The binder covers a patch of the urease accessory protein UreE, from Alphaproteobacteria, where strands carrying arginines and small hydrophobic side chains are flanked by loops and helices. The binder is a 64-residue minibinder that meets this surface with its N-terminal loop and first helix. All structures and outcomes here are computed predictions, judged at the interface, rather than measurements.

Target sequence: MEVLDTVIGFASDAPFDAEIHLLSHAGKVEYLDISPNDVSRRRIRLSTDKGTDCAIALAREQRLADGAVLKLESDRAIVVRLSEQEWLAVSACDQAAALELGYFAGNLHWKVRFDGTILLIALEGPMQTYLDRLEVILAQGKVKVVGPND

Starting binder: NSKNMTPAQLELRDAFIDVQVSAFRLEKGVEKYGIGGVSKEQLIAMAKLLREDIDRFEELLKQQ

Folding the sequences together gives this model.
Amino acid sequence: MEVLDTVIGFASDAPFDAEIHLLSHAGKVEYLDISPNDVSRRRIRLSTDKGTDCAIALAREQRLADGAVLKLESDRAIVVRLSEQEWLAVSACDQAAALELGYFAGNLHWKVRFDGTILLIALEGPMQTYLDRLEVILAQGKVKVVGPND
Amino acid sequence: NSKNMTPAQLELRDAFIDVQVSAFRLEKGVEKYGIGGVSKEQLIAMAKLLREDIDRFEELLKQQ
């Protein structure tokens, strides 16, 4: 477990940009992928993209942000990477299906956006969890998952 | 998953992360004490901090 209690600086700022660039070229930068919903937190337990178990425990004056350097050693760095919000797009075949889908998502407390008859569901965990919950409505043919090319 | 937690549940989780950090720091302190890297007084202080974090966790839990 790595304890990360200080934002040292930002990977875009000098002198960190040069040091992080060299380490990145050598494959020695580890990233903590943090969602927009979690970036305001000062306590997070998660693993890097290389599997290092980390506990973030910042003082109340410090905030996470994209590119925050939490560790910088001669042979490795740990840097925050703000993930983009991923969305699951679900279309309904008619107005009745759209109402049912909206009510279903509401009951599960899913964060959603509306794009006409398409429901955009914020993915705050594995997509398969959402698909499993939608299984019955999908199997009934009332709704379908749409991709970015649809 | 933080989206499914109440503010009280999130506060409890944050307090538990503090317990984990303090316990880890005490563990590292014990290793260093064995090789002269920390004093007995420093180790006792680390143990006190862990106890304080556990007490805060328990107090938050009682408020649920």

Each variant is made from the baseline, the best design so far.

## Variant 1

K3Y changes a binder loop lysine resting against target Glu124, and R13D changes a first-helix arginine close to target Arg41. Is predicted binding improved or set back?

It improves, and both changes enter the baseline. Tyr3 lies across target Glu124, Gly125, Pro126, Thr129 and Tyr130, while Asp13 forms a salt bridge with Arg41. Broader packing and relief of charge repulsion may both contribute.

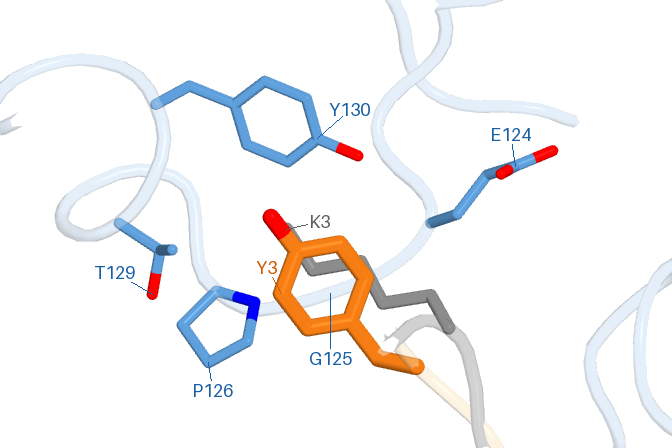
K3Y beside target Glu124, Pro126 and Tyr130, with the old binder overlaid on the new pose (old side chain gray, new orange, target blue). These views use one predicted model apiece and draw its polar contacts as dashes; some don't hold up in repeat predictions, and the text doesn't count them.

## Variant 2

Binder Arg25, on the first helix, forms a salt bridge with target Asp5. Is R25Q bad news for predicted binding?

Yes, so the baseline stays. Gln25 only grazes target Val3, and the lost charge pair is the likely cost.

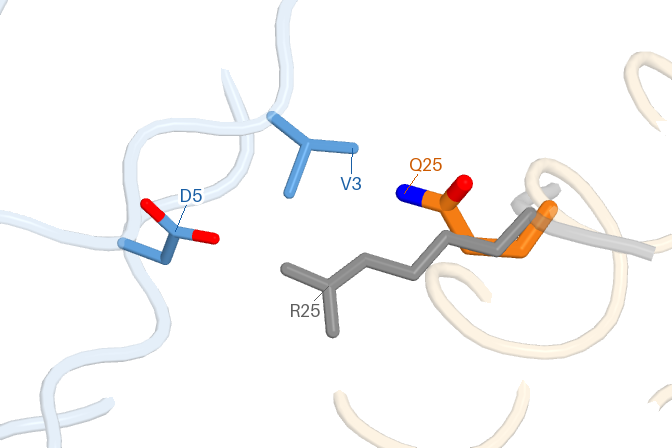
R25Q with target Val3 and Asp5.

## Variant 3

In the binder's loop, Asn1 skims the target, while Ser2 hydrogen-bonds to target Asp38 and touches Arg41. With N1E and S2N, is binding expected to at least match the baseline?

No, it falls short. Glu1 finds no lasting partner, Asn2 makes a backbone hydrogen bond to target Gly125 instead, and binder Tyr3 leaves target Tyr130. The loop may need its Asp38 anchor, though neither change is tested alone.

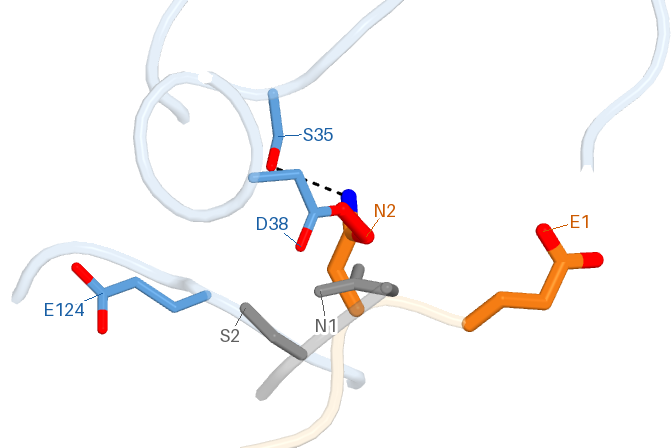
N1E and S2N near target Ser35, Asp38 and Glu124, with the old binder overlaid on the new pose.

## Variant 4

Binder Asp14, on the first helix, pairs with target Arg41 and rests against Arg43. Is modelled binding lost with D14A?

No, it is gained, and D14A is carried forward. Ala14 still meets Arg43, but the salt bridge goes, and binder Tyr3 loses target Thr129 and Tyr130. The contacts do not explain the gain; alanine may help by favoring the helix or being easier to bury.

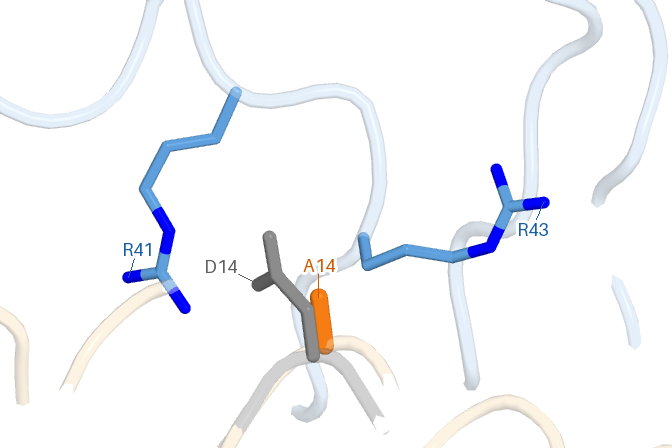
D14A with target Arg41 and Arg43.

## Variant 5

Binder loop residue Asn4 brushes target Glu124, and Leu49, on the second helix, has no stable target contact. Do N4G and L49T bring stronger predicted binding?

Yes, and both join the baseline. Neither new residue holds the target, but binder Tyr3 regains target Tyr130, while binder Leu10 eases away from target Arg41. The benefit seems indirect, perhaps through a loop that settles more easily.

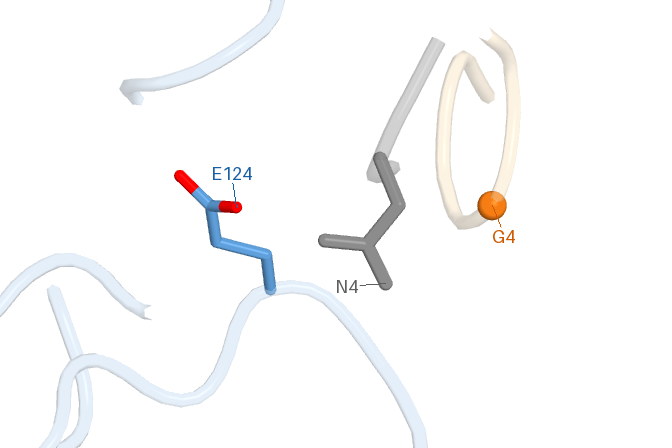
N4G beside target Glu124.

## Variant 6

On the binder's first helix, Leu10 now only grazes target Arg41, and Ala14 sits against Arg43. Do L10Q and A14G strengthen the modelled hold?

No, it weakens. Gln10 stays marginal, Gly14 scarcely reaches Arg43, and binder Ser2 loses its backbone bond to target Asp38 and its contact with Arg41. Glycine may cost packing and helix stability, although L10Q could share the blame.

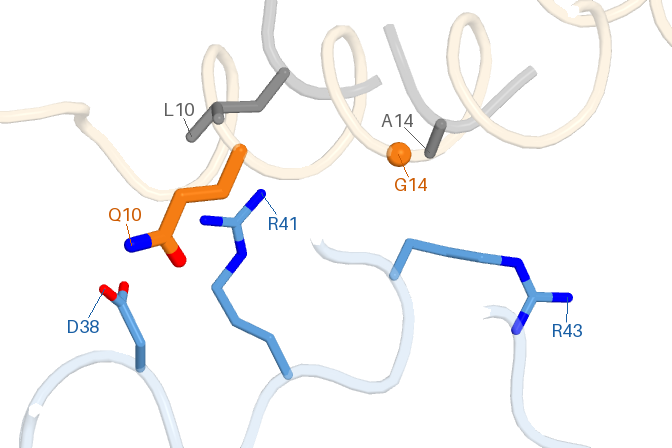
L10Q and A14G with target Asp38, Arg41 and Arg43.

## Variant 7

Further along that helix, binder Gln20 hydrogen-bonds to target Arg45, and Val21 nestles against target Val3. Are Q20Y and V21D together a predicted improvement or a regression?

They are a large regression. The binder cannot be placed reliably, so its new contacts are unknown. Putting a charge against hydrophobic Val3 is a plausible cause, as is removing the glutamine that bonds to Arg45.

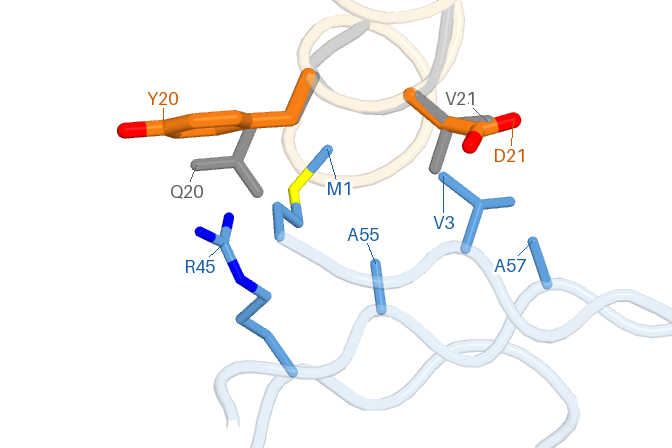
Q20Y and V21D overlaid on the earlier pose, near target Val3, Arg45 and Ala55.

## Variant 8

V21A alone shortens the binder side chain that meets target Val3. Is that bad news for computed binding?

Yes, very bad news. Ala21 still touches Val3, so the partner is unchanged, but a methyl group probably fills this hydrophobic spot much less well than branched valine.

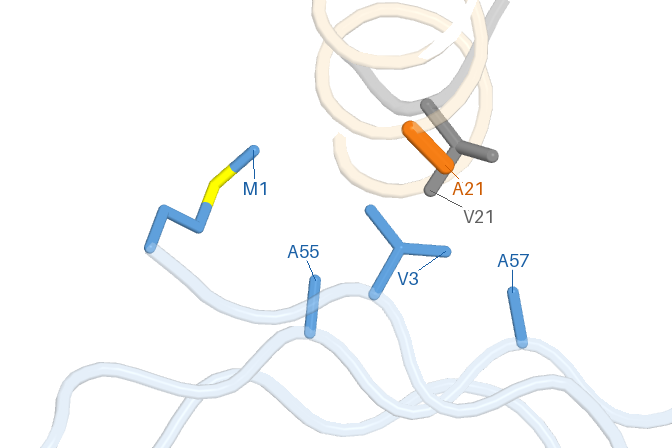
V21A with target Met1, Val3, Ala55 and Ala57.

## Variant 9

Binder Asp13 and Arg25 form salt bridges with target Arg41 and Asp5, respectively. Does predicted binding with D13S and R25Y clear the bar set by the baseline?

No, it falls below it. Ser13 hardly reaches Arg41. Tyr25 leans on target Val3 and hydrogen-bonds to Asp5, and binder Val21 picks up target Ala57, but these gains apparently cannot repay what is lost.

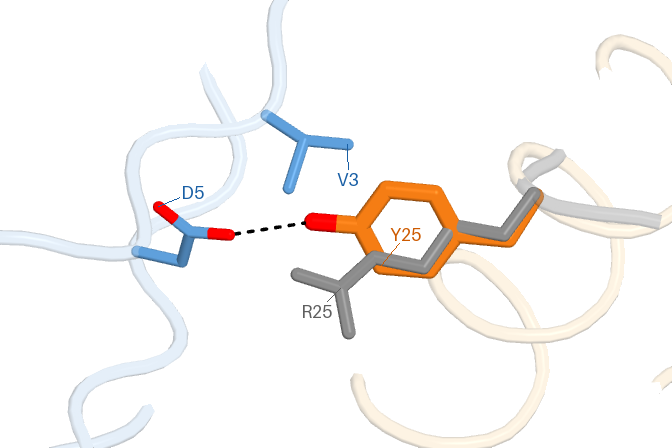
R25Y with target Val3 and Asp5.

## Variant 10

Binder Ile17, in the first helix, lies over target Arg43, Ile44 and Arg45, while Arg25 pairs with target Asp5. Is predicted binding lost with I17L and R25E?

Yes, it declines sharply. Leu17 keeps the same partners, while Glu25 only skims target Val3. Reversing the charge near Asp5 probably hurts, and leucine's different shape may add to the damage.

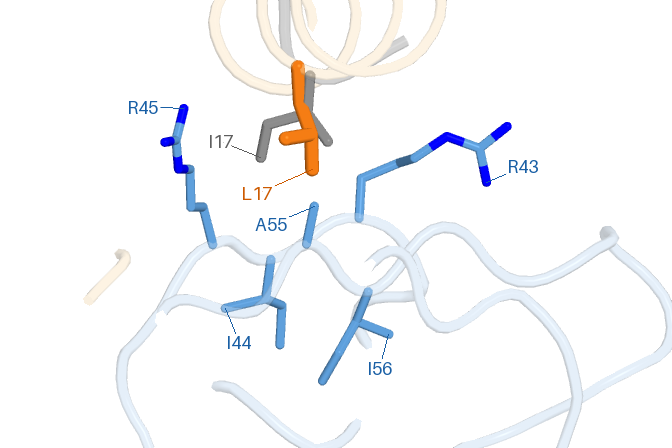
I17L with target Arg43, Ile44 and Arg45.

## Variant 11

Binder Tyr3 covers the target patch around Pro126, and Gln20 bonds to target Arg45. Do Y3D and Q20L bring about stronger computed binding?

No, it weakens greatly. Asp3 merely brushes target Gly125 and Pro126, and Leu20 contacts target Met1 and Arg45 without the hydrogen bond. Losing the ring and that bond may both matter, and nearby target Glu124 could repel an aspartate.

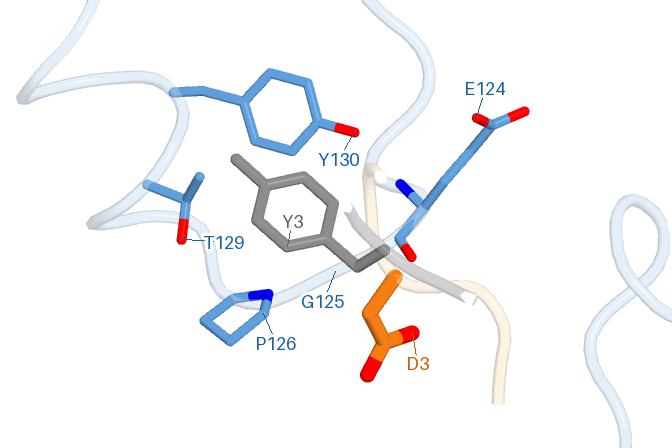
Y3D with target Glu124, Pro126 and Tyr130.

## Variant 12

Y3H and Q20Y replace the same binder residues, the ring over target Pro126 and the amide at target Arg45. Is the hold predicted to tighten?

No, it becomes far weaker. His3 keeps only target Glu124, Tyr20 turns to target Met1 and Ala55, and binder Val21 gains target Ala57. Extra hydrophobic contact seems a poor substitute for Tyr3's coverage and the Arg45 bond.

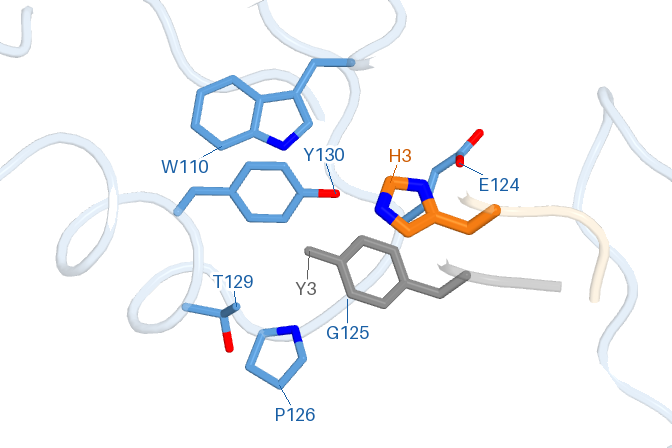
Y3H with target Trp110, Glu124, Pro126 and Tyr130.

## Variant 13

D13N neutralizes the binder aspartate paired with target Arg41. Is this an improvement or a regression in modelled binding?

It is neither, performing about on par, and the baseline keeps Asp13. Asn13 hydrogen-bonds to Arg41, which suggests that a polar partner suffices here without a full negative charge.

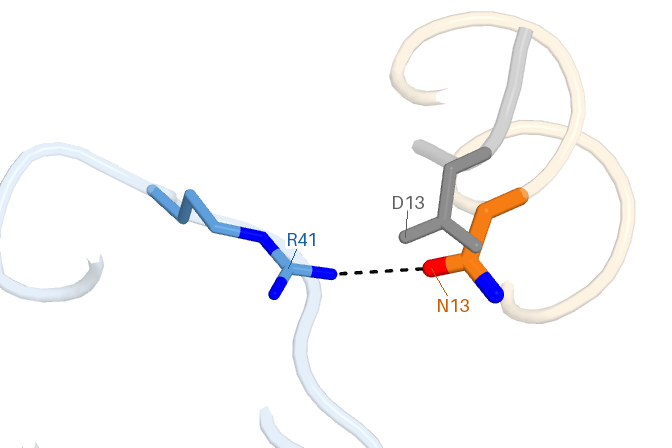
D13N beside target Arg41.

## Variant 14

Binder Ala14 touches target Arg43, and Arg25 pairs with target Asp5. Do A14E and R25N spell trouble for predicted binding?

Yes, they do. Glu14 keeps Arg43 and bridges to target Arg41, and binder Val21 gains target Ala57. However, Asn25 has no stable partner, and binder Ser2 slips off Arg41. Losing the Asp5 pairing probably hurts again, and an acid at position 14 may be no help.

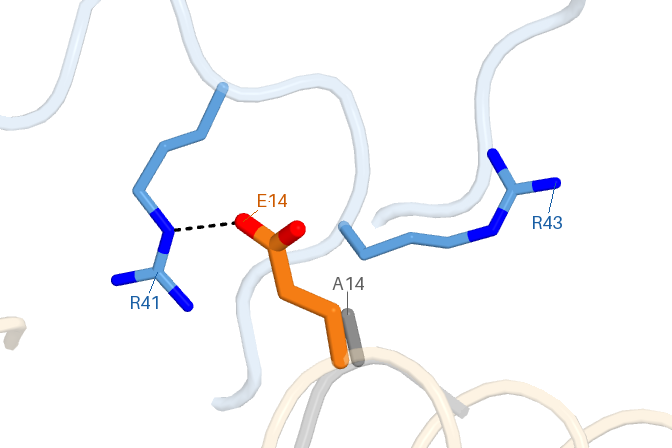
A14E with target Arg41 and Arg43.

## Variant 15

Binder Tyr3 spreads over the target patch around Pro126, while Leu10 lightly touches target Arg41. Is a variant with Y3Q and L10M expected to bind at least as well as the baseline?

No, it falls short. Met10 settles against Arg41 as binder Ser2 loses that contact, and Gln3 reaches only target Glu124 and Gly125. The missing aromatic surface is a likely cost.

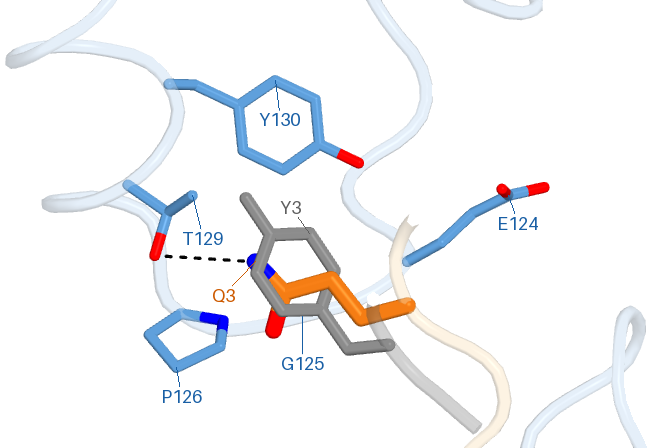
Y3Q with target Glu124, Gly125 and Tyr130.

## Variant 16

Binder Leu10 skims target Arg41, and Val21 rests on target Val3. Is computed binding lost with L10Q and V21I?

Yes, it declines. Gln10 remains peripheral and Ile21 adds target Ala55, but binder Tyr3 loses target Glu124, and Ser2 loosens at target Asp38 and Arg41. Ser2 loosens the same way in the earlier L10Q variant, so isoleucine may not be at fault.

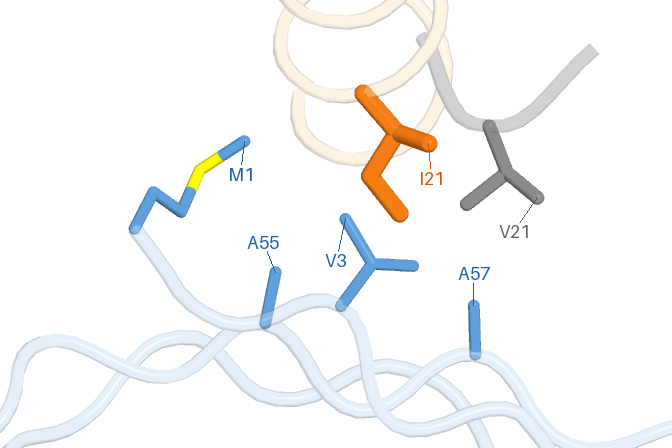
V21I with target Met1, Val3, Ala55 and Ala57.

## Variant 17

Binder Asn1 brushes target Asp38, Arg41 and Glu124, and Arg25 pairs with target Asp5. Do N1R and R25G yield stronger predicted binding?

No, it weakens greatly, and the binder shifts position. Arg1 makes only glancing contacts, Gly25 makes no lasting ones, and binder Ser2 leaves Arg41. The lost salt bridge, a glycine in the helix and added positive charge near target arginines could all contribute.

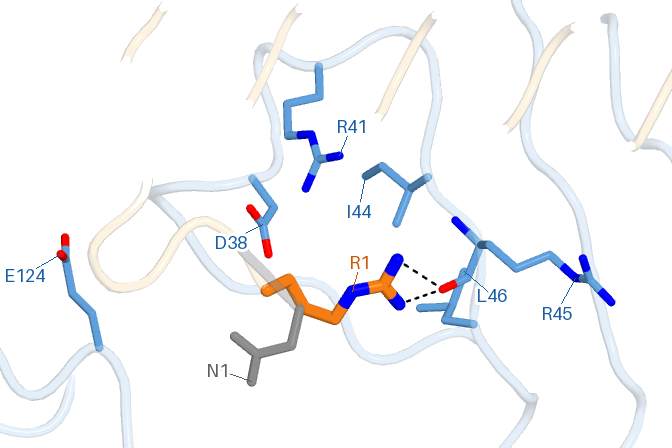
N1R near target Asp38, Arg41 and Arg45.

## The resulting design

The best design overall is variant 5, carrying K3Y, N4G, R13D, D14A and L49T. It is predicted to bind far better than the starting design, and its interface is modelled with confidence.

Final binder: NSYGMTPAQLELDAAFIDVQVSAFRLEKGVEKYGIGGVSKEQLIAMAKTLREDIDRFEELLKQQ

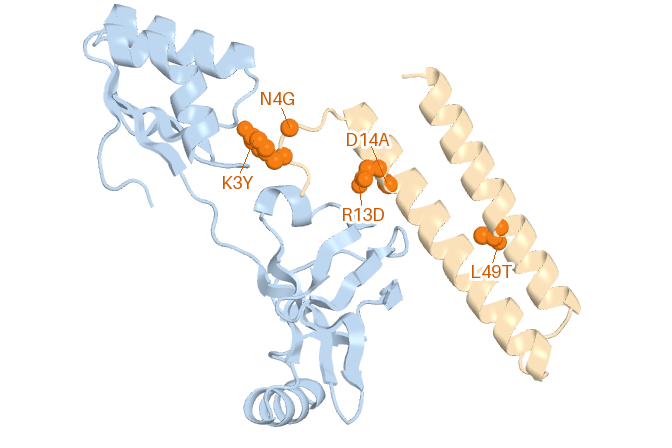
The whole final complex, with the target pale blue, the binder pale orange and side chains that differ from the start as orange spheres.

In the binder's loop, the predictions favor a small hydrogen-bonding Ser2 for target Asp38 and a broad aromatic Tyr3 for the patch around target Pro126. Along the helix, they favor an acid or amide at position 13 facing target Arg41, alanine at 14, branched hydrophobic Val21 against target Val3, and positive Arg25 opposite target Asp5. Single changes support these helix choices, whereas the case for Ser2, Tyr3 and polar Gln20, which bonds to target Arg45, rests on paired changes.

Binder Ile17 covers the target strand from Arg43 to Arg45, Asp18 pairs with target Arg43, and Phe24 lies against target Met1 and Val3, though none is tested alone.

The predictions argue against shrinking Val21 or removing the positive charge at 25 and, less directly, against glycine in the helix, a charge at 21 or a positive residue facing Arg41. They also favor fit over simply adding contacts, since an extra salt bridge or hydrophobic touch does not always improve modelled binding.